Client: The target is glycine cleavage system H protein: MSQTRFAESHEWVRLDGDVATVGISDHAQNALGDVVFVDLPEAGRAVEAGEAVAVVESVKAASDIYAPIAGTIAAVNSALVDNPALVNSAPMGEGWFFTITPRDASEIDKLMDADAYARHAEEGH

The starting nanobody is: QLQLVESGGGLVQAGGSMRLSCAASRNIGSYIMGWHRQAPGKQRELVAKIYRTNPNYADSVKGRFTISRDNTKNTVYLQMNSLKVEDTAVYYCAADEGIGSETYWGQGTQVTVSS

Backbone model:
Amino acid sequence: MSQTRFAESHEWVRLDGDVATVGISDHAQNALGDVVFVDLPEAGRAVEAGEAVAVVESVKAASDIYAPIAGTIAAVNSALVDNPALVNSAPMGEGWFFTITPRDASEIDKLMDADAYARHAEEGH
Amino acid sequence: QLQLVESGGGLVQAGGSMRLSCAASRNIGSYIMGWHRQAPGKQRELVAKIYRTNPNYADSVKGRFTISRDNTKNTVYLQMNSLKVEDTAVYYCAADEGIGSETYWGQGTQVTVSS
């Protein structure tokens, strides 16, 4: 079972080999409400940790999605173009947004584990 | 509830410089902090934002404006150089806590750039 880590801005990241998969947490999709549109990055784009790389739009608001670690965008989840509701129904699975080939995979260890993230989300985030 | 208060706006000649400040009512370390502006007859637009140490800028201000933050003073700054008449707007400080979070807004400060 691969380790899942979380950014303070509510992205999750899961590393499997040299592929870091990124999506938004169950807490984040619930706060957003019904997702109607996503804007995904181009594969091959170099990104820094904390850089805005995608957009998710719900009936209530649009939010930026920030890269949780530095690297290169490897793949995007094209299923979200036709079925953005996957972000709501399977946020931690089929609703993933993009993958990163990490510059330094150890950066993931600086992010929150599930227990720390649960406390972060409960503190009024 | 986070409260944001802008200061530093006013009248400036084209080519001049101005620094805006935004004082927050509490610790801003976990916030995405930003500056937006609204010119007469236009929609409010993002000017700059900073998340941790990573700034992001609208294309129209890159190389001229610098966002910075001092978390020990709960303050965000916008240094505006090489000002143009087109930069005339009400500038708003903004803060949010990430995806799905509400945005807190200041009341705005007027910046007027004269030719």

Consultant: Every structure and effect on binding here is computed, not measured.

Client: What does N54V do in the binder's CDR2?

Consultant: Predicted affinity rises, and this variant becomes the running best. N54 hydrogen-bonds to the backbone of target A49 and rests against G50. Valine gives up that bond but lies against both G50 and E51, suggesting that a compact nonpolar group suits this target loop better than a polar amide.

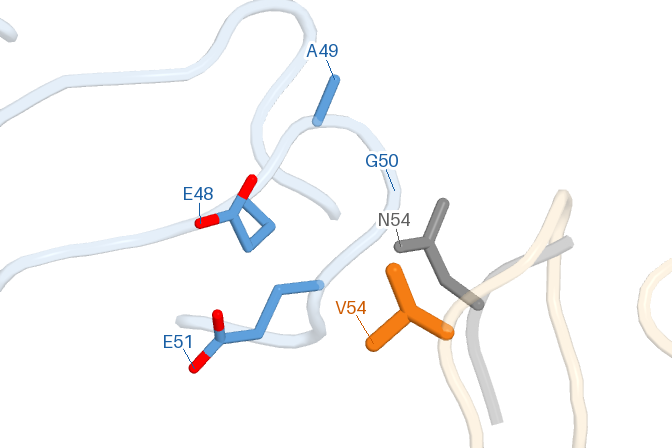
N54V beside target E48, A49, G50 and E51, with the old side chain gray, the new one orange and target residues blue. Here and below, any dashes link polar atoms that lie close in one sampled model; the text follows the consensus of the predictions, so the two can differ.

Client: What about K49H, also in CDR2?

Consultant: It is expected to be a much weaker binder. K49 forms a salt bridge with target D64 and a hydrogen bond to Y66. With histidine, no reliable binding arrangement emerges. Being shorter and mostly uncharged, it probably cannot replace lysine opposite the acid.

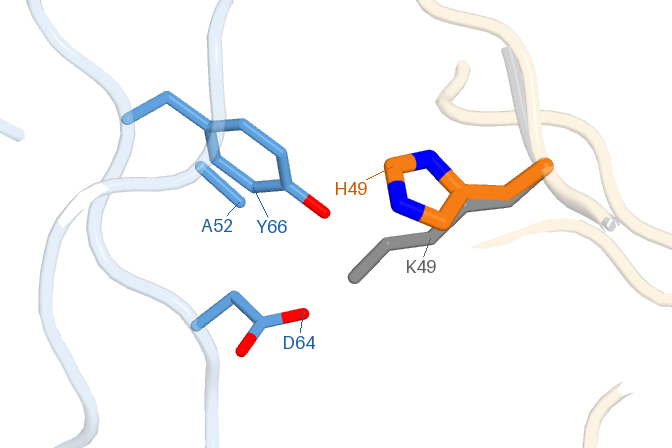
K49H overlaid on the earlier design's pose, near target A52, D64 and Y66.

Client: How does I32F in CDR1 fare?

Consultant: Predicted affinity falls sharply. I32 sits against target Y66, whereas the phenylalanine variant cannot be placed with confidence. Both side chains are hydrophobic, so the larger, rigid ring may simply be a poor fit.

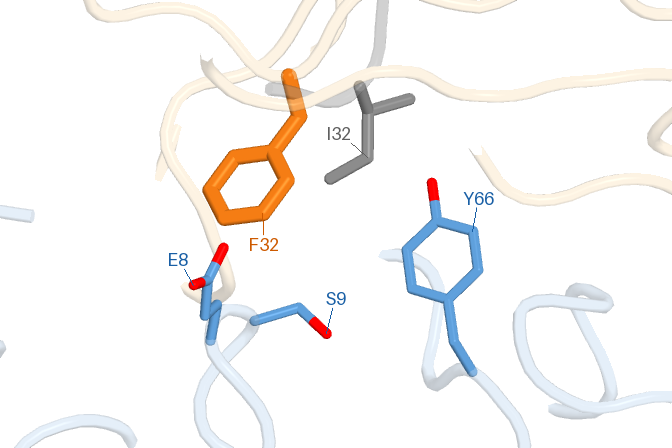
I32F with target E8, S9 and Y66.

Client: And Y51R in CDR2?

Consultant: This variant is expected to bind far more weakly. Y51 hydrogen-bonds to both the backbone and side chain of target S9, and nestles against S9, G50 and Y66. The arginine variant has no dependable pose. Arginine can donate hydrogen bonds, but likely misses the packing of an aromatic ring.

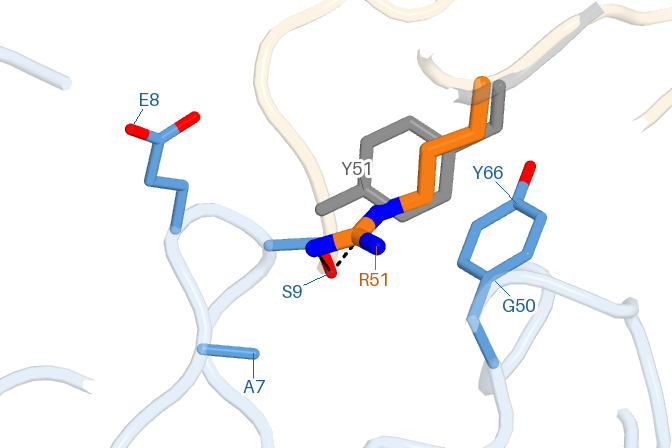
Y51R among target A7, E8, S9, G50 and Y66.

Client: What happens with V54H?

Consultant: Predicted affinity drops steeply. Histidine keeps valine's contacts with target G50 and E51, reaches E48 and hydrogen-bonds to the A49 backbone. Elsewhere, binder E97 gains a backbone hydrogen bond to target H10, while binder G100 loses its bond to target S63. That loss may contribute, but the contacts do not readily explain so large a fall.

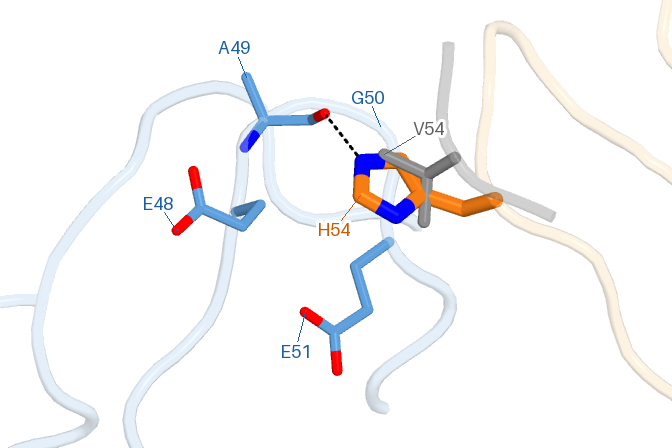
V54H next to target E48, A49, G50 and E51.

Client: And V54G at the same position?

Consultant: It is expected to be a much weaker binder, so valine stays. Glycine has no side chain to lay against target G50 and E51, and the complex becomes uncertain. With valine ahead of asparagine, histidine and glycine, the site seems to prefer modest nonpolar bulk.

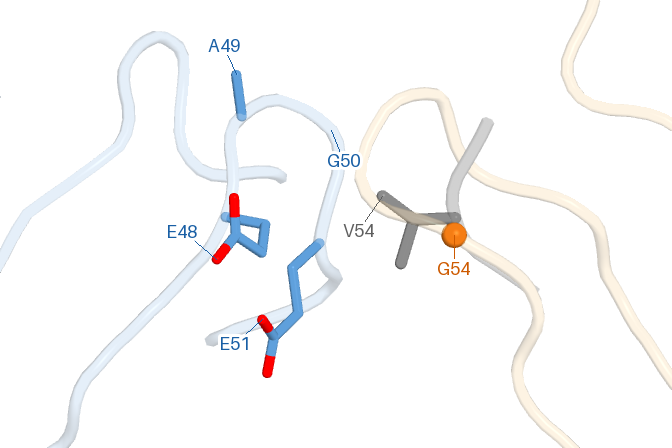
V54G superimposed on the earlier design's pose, beside target E48 through E51.

Client: What does S30A do in CDR1?

Consultant: Predicted affinity is essentially unchanged, and the running best keeps serine. Either residue only grazes target E8, which may be why removing the hydroxyl matters little here. Binder E97 gains a backbone hydrogen bond to target H10, without evident benefit.

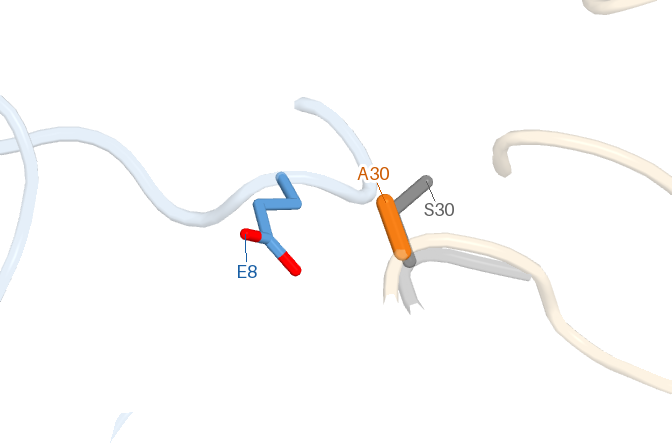
S30A near target E8.

Client: How about G98W in CDR3?

Consultant: Predicted affinity falls a long way. G98 lightly brushes target S9 and H10, and with tryptophan there is no convincing pose. The large ring may crowd the target, or the loop may need glycine's backbone freedom.

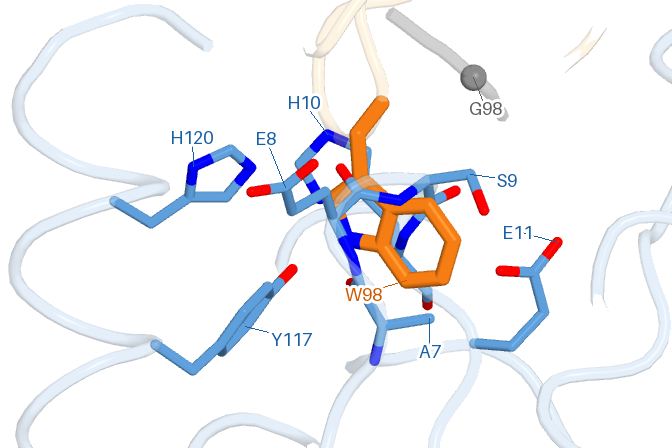
G98W overlaid on the earlier design's pose, with target A7 through E11, Y117 and H120.

Client: Back in CDR2, what about K49N?

Consultant: It is expected to be a far weaker binder. Where lysine engages target D64 and Y66, asparagine leaves the binding arrangement unresolved. Together with K49H, this suggests that polarity alone cannot replace lysine's reach and positive charge.

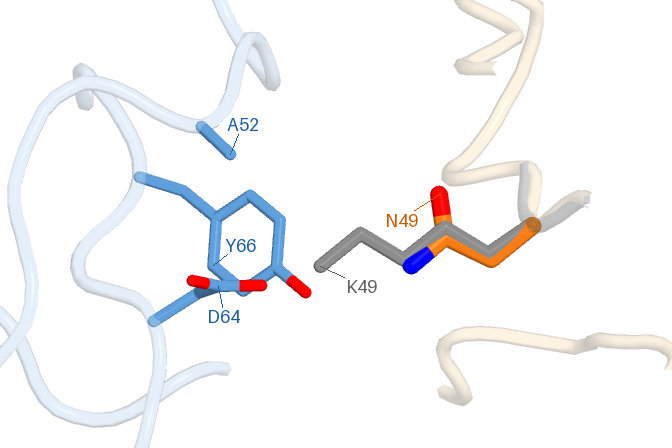
K49N placed on the earlier design's pose, near target A52, D64 and Y66.

Client: What does N56E do in that loop?

Consultant: Predicted affinity rises, and E56 joins V54 in the running best. N56 has no consistent target contact, and glutamate only skims A52. Meanwhile, binder E97 gains a backbone hydrogen bond to target H10, and binder I99 gains packing against that histidine. The benefit may be indirect, since E56's own contact hardly explains it.

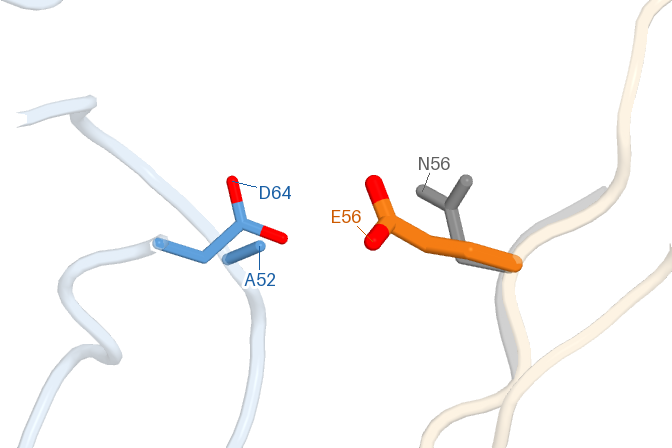
N56E with target A52 and D64.

Client: And E56Y?

Consultant: Predicted affinity falls heavily. Glutamate's faint contact with target A52 gives way to a complex that cannot be modelled reliably. Tyrosine may be too bulky for this edge of the interface, though the contacts leave the cause open.

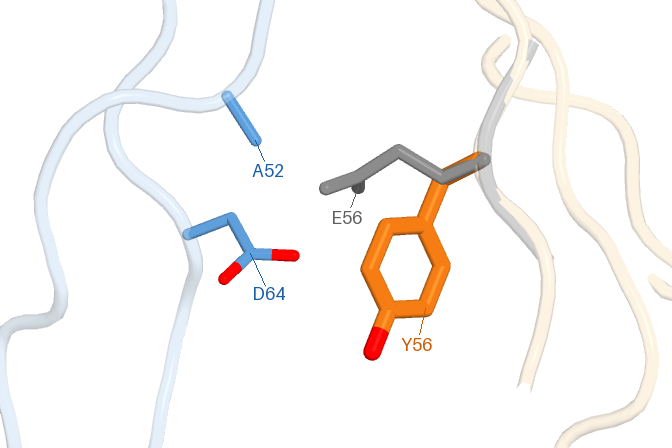
E56Y superimposed on the earlier design's pose, near target A52 and D64.

Client: How does Y104T in CDR3 fare?

Consultant: It is expected to be a much weaker binder. Y104 makes no persistent contact with the target, yet the threonine variant lacks a trustworthy pose. Interface contacts do not explain this; perhaps tyrosine supports the shape of CDR3.

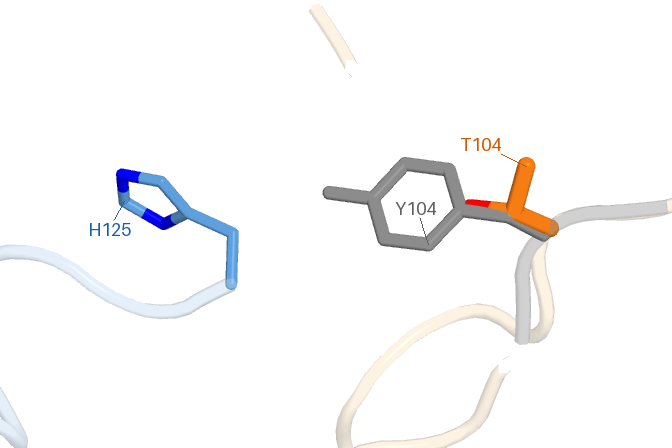
Y104T overlaid on the earlier design's pose, with target H125.

Client: What about G100E in CDR3?

Consultant: Predicted affinity drops sharply. In the running best, G100 just brushes target A31, L32 and S63. With glutamate, the binder's placement is uncertain. A charged side chain probably fits poorly beside the nonpolar A31 and L32 of the target helix.

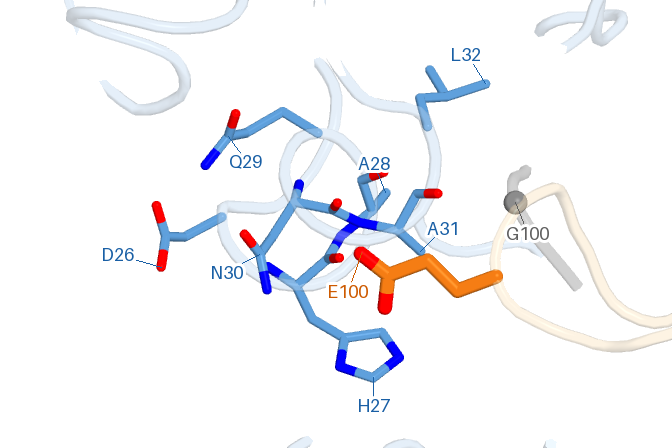
G100E placed on the earlier design's pose, alongside target D26 through L32.

Client: What happens with E97N in the same loop?

Consultant: This variant is expected to be a far weaker binder. E97 hydrogen-bonds to target H10 through its backbone, and asparagine yields no reliable complex. Asparagine could in principle make the same bond, so that contact does not account for the fall.

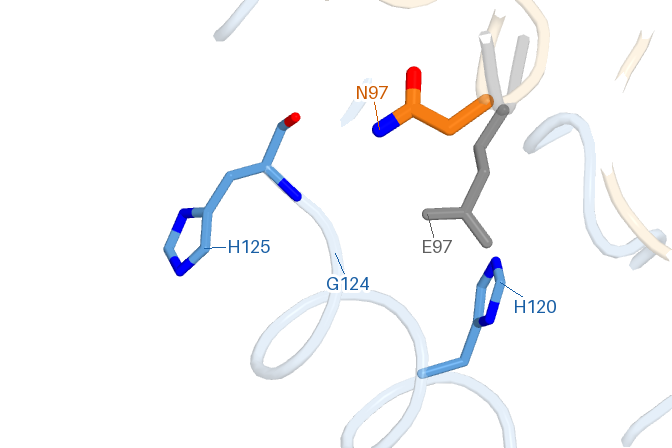
E97N overlaid on the earlier design's pose, near target H120, G124 and H125.

Client: And E97G?

Consultant: It is expected to be a stronger binder and becomes the running best. Glycine preserves the backbone hydrogen bond to target H10, while binder I99 gains contact with target I65. Since asparagine also removes the charge, neutrality alone is an unlikely explanation. Glycine's small size or flexibility may let CDR3 settle more snugly.

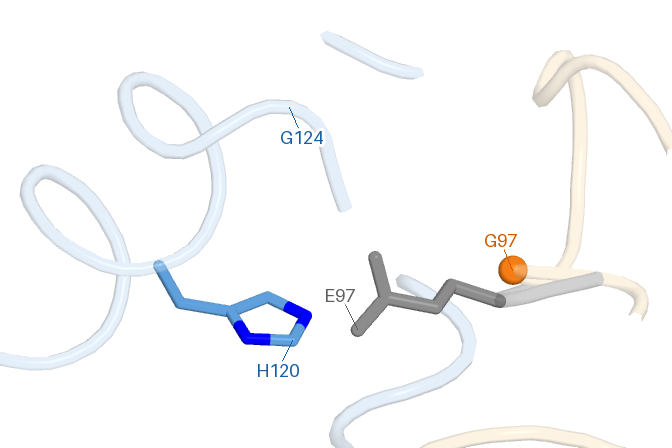
E97G with target H120 and G124.

Client: What does I32L do in CDR1?

Consultant: Predicted affinity falls steeply, so isoleucine stays. Leucine still meets target Y66, but binder K49 loses its hydrogen bond to that tyrosine, and binder V54 loses contact with target E51. Taken with I32F, this suggests that isoleucine's particular branched shape helps seat the surrounding interface.

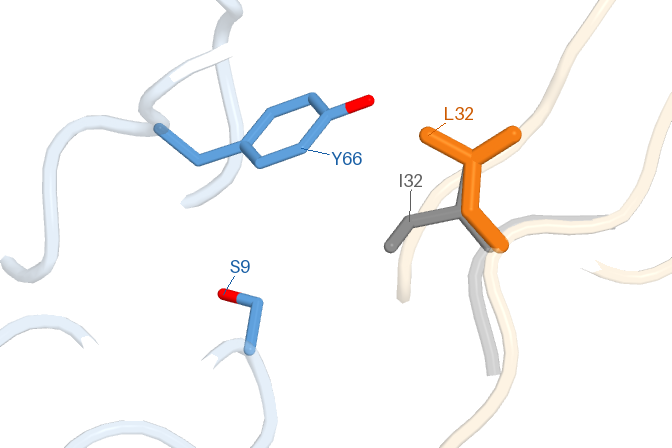
I32L beside target S9 and Y66.

Client: Which design ranks highest overall?

Consultant: The N54V/N56E/E97G variant, which is expected to be a much stronger binder than the starting nanobody. Its sequence is: QLQLVESGGGLVQAGGSMRLSCAASRNIGSYIMGWHRQAPGKQRELVAKIYRTVPEYADSVKGRFTISRDNTKNTVYLQMNSLKVEDTAVYYCAADGGIGSETYWGQGTQVTVSS

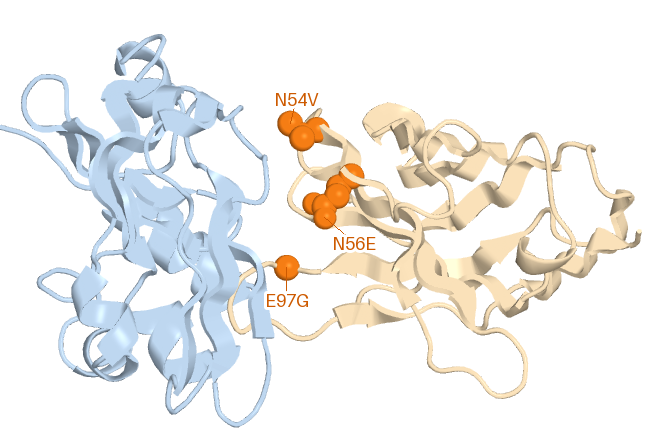
The whole final complex, with the target pale blue, the binder pale orange and the side chains changed by N54V/N56E/E97G as orange spheres.

Client: What does this target want from a binder?

Consultant: The predictions favor an interface built around two patches. At the first, binder I32, K49 and Y51 converge on target Y66. Position 32 favors isoleucine's shape, position 49 a long positive side chain that pairs with target D64, and position 51 an aromatic ring with a hydroxyl for bonding to target S9. Beside them, a compact nonpolar valine at binder position 54 covers target G50 and E51.

At the second, binder I99 makes a backbone-to-backbone hydrogen bond with target S9 and fits among H10, E11, I24, A28, L32, S63 and I65. That setting appears to suit a hydrophobic side chain, although no variant tests it. Glycines are favored around it at binder positions 97, 98 and 100, with G97 and G100 using their backbones to bond to target H10 and S63, respectively. Glutamate at binder position 56 and tyrosine at 104 are also preferred, despite little or no direct contact.

The predictions argue against shortening and neutralizing binder K49, trading Y51's ring for arginine, putting histidine or glycine at 54, or adding bulk at 98 and 100. They also counsel caution with seemingly safe mutations, since even leucine in place of I32 carries a large predicted cost.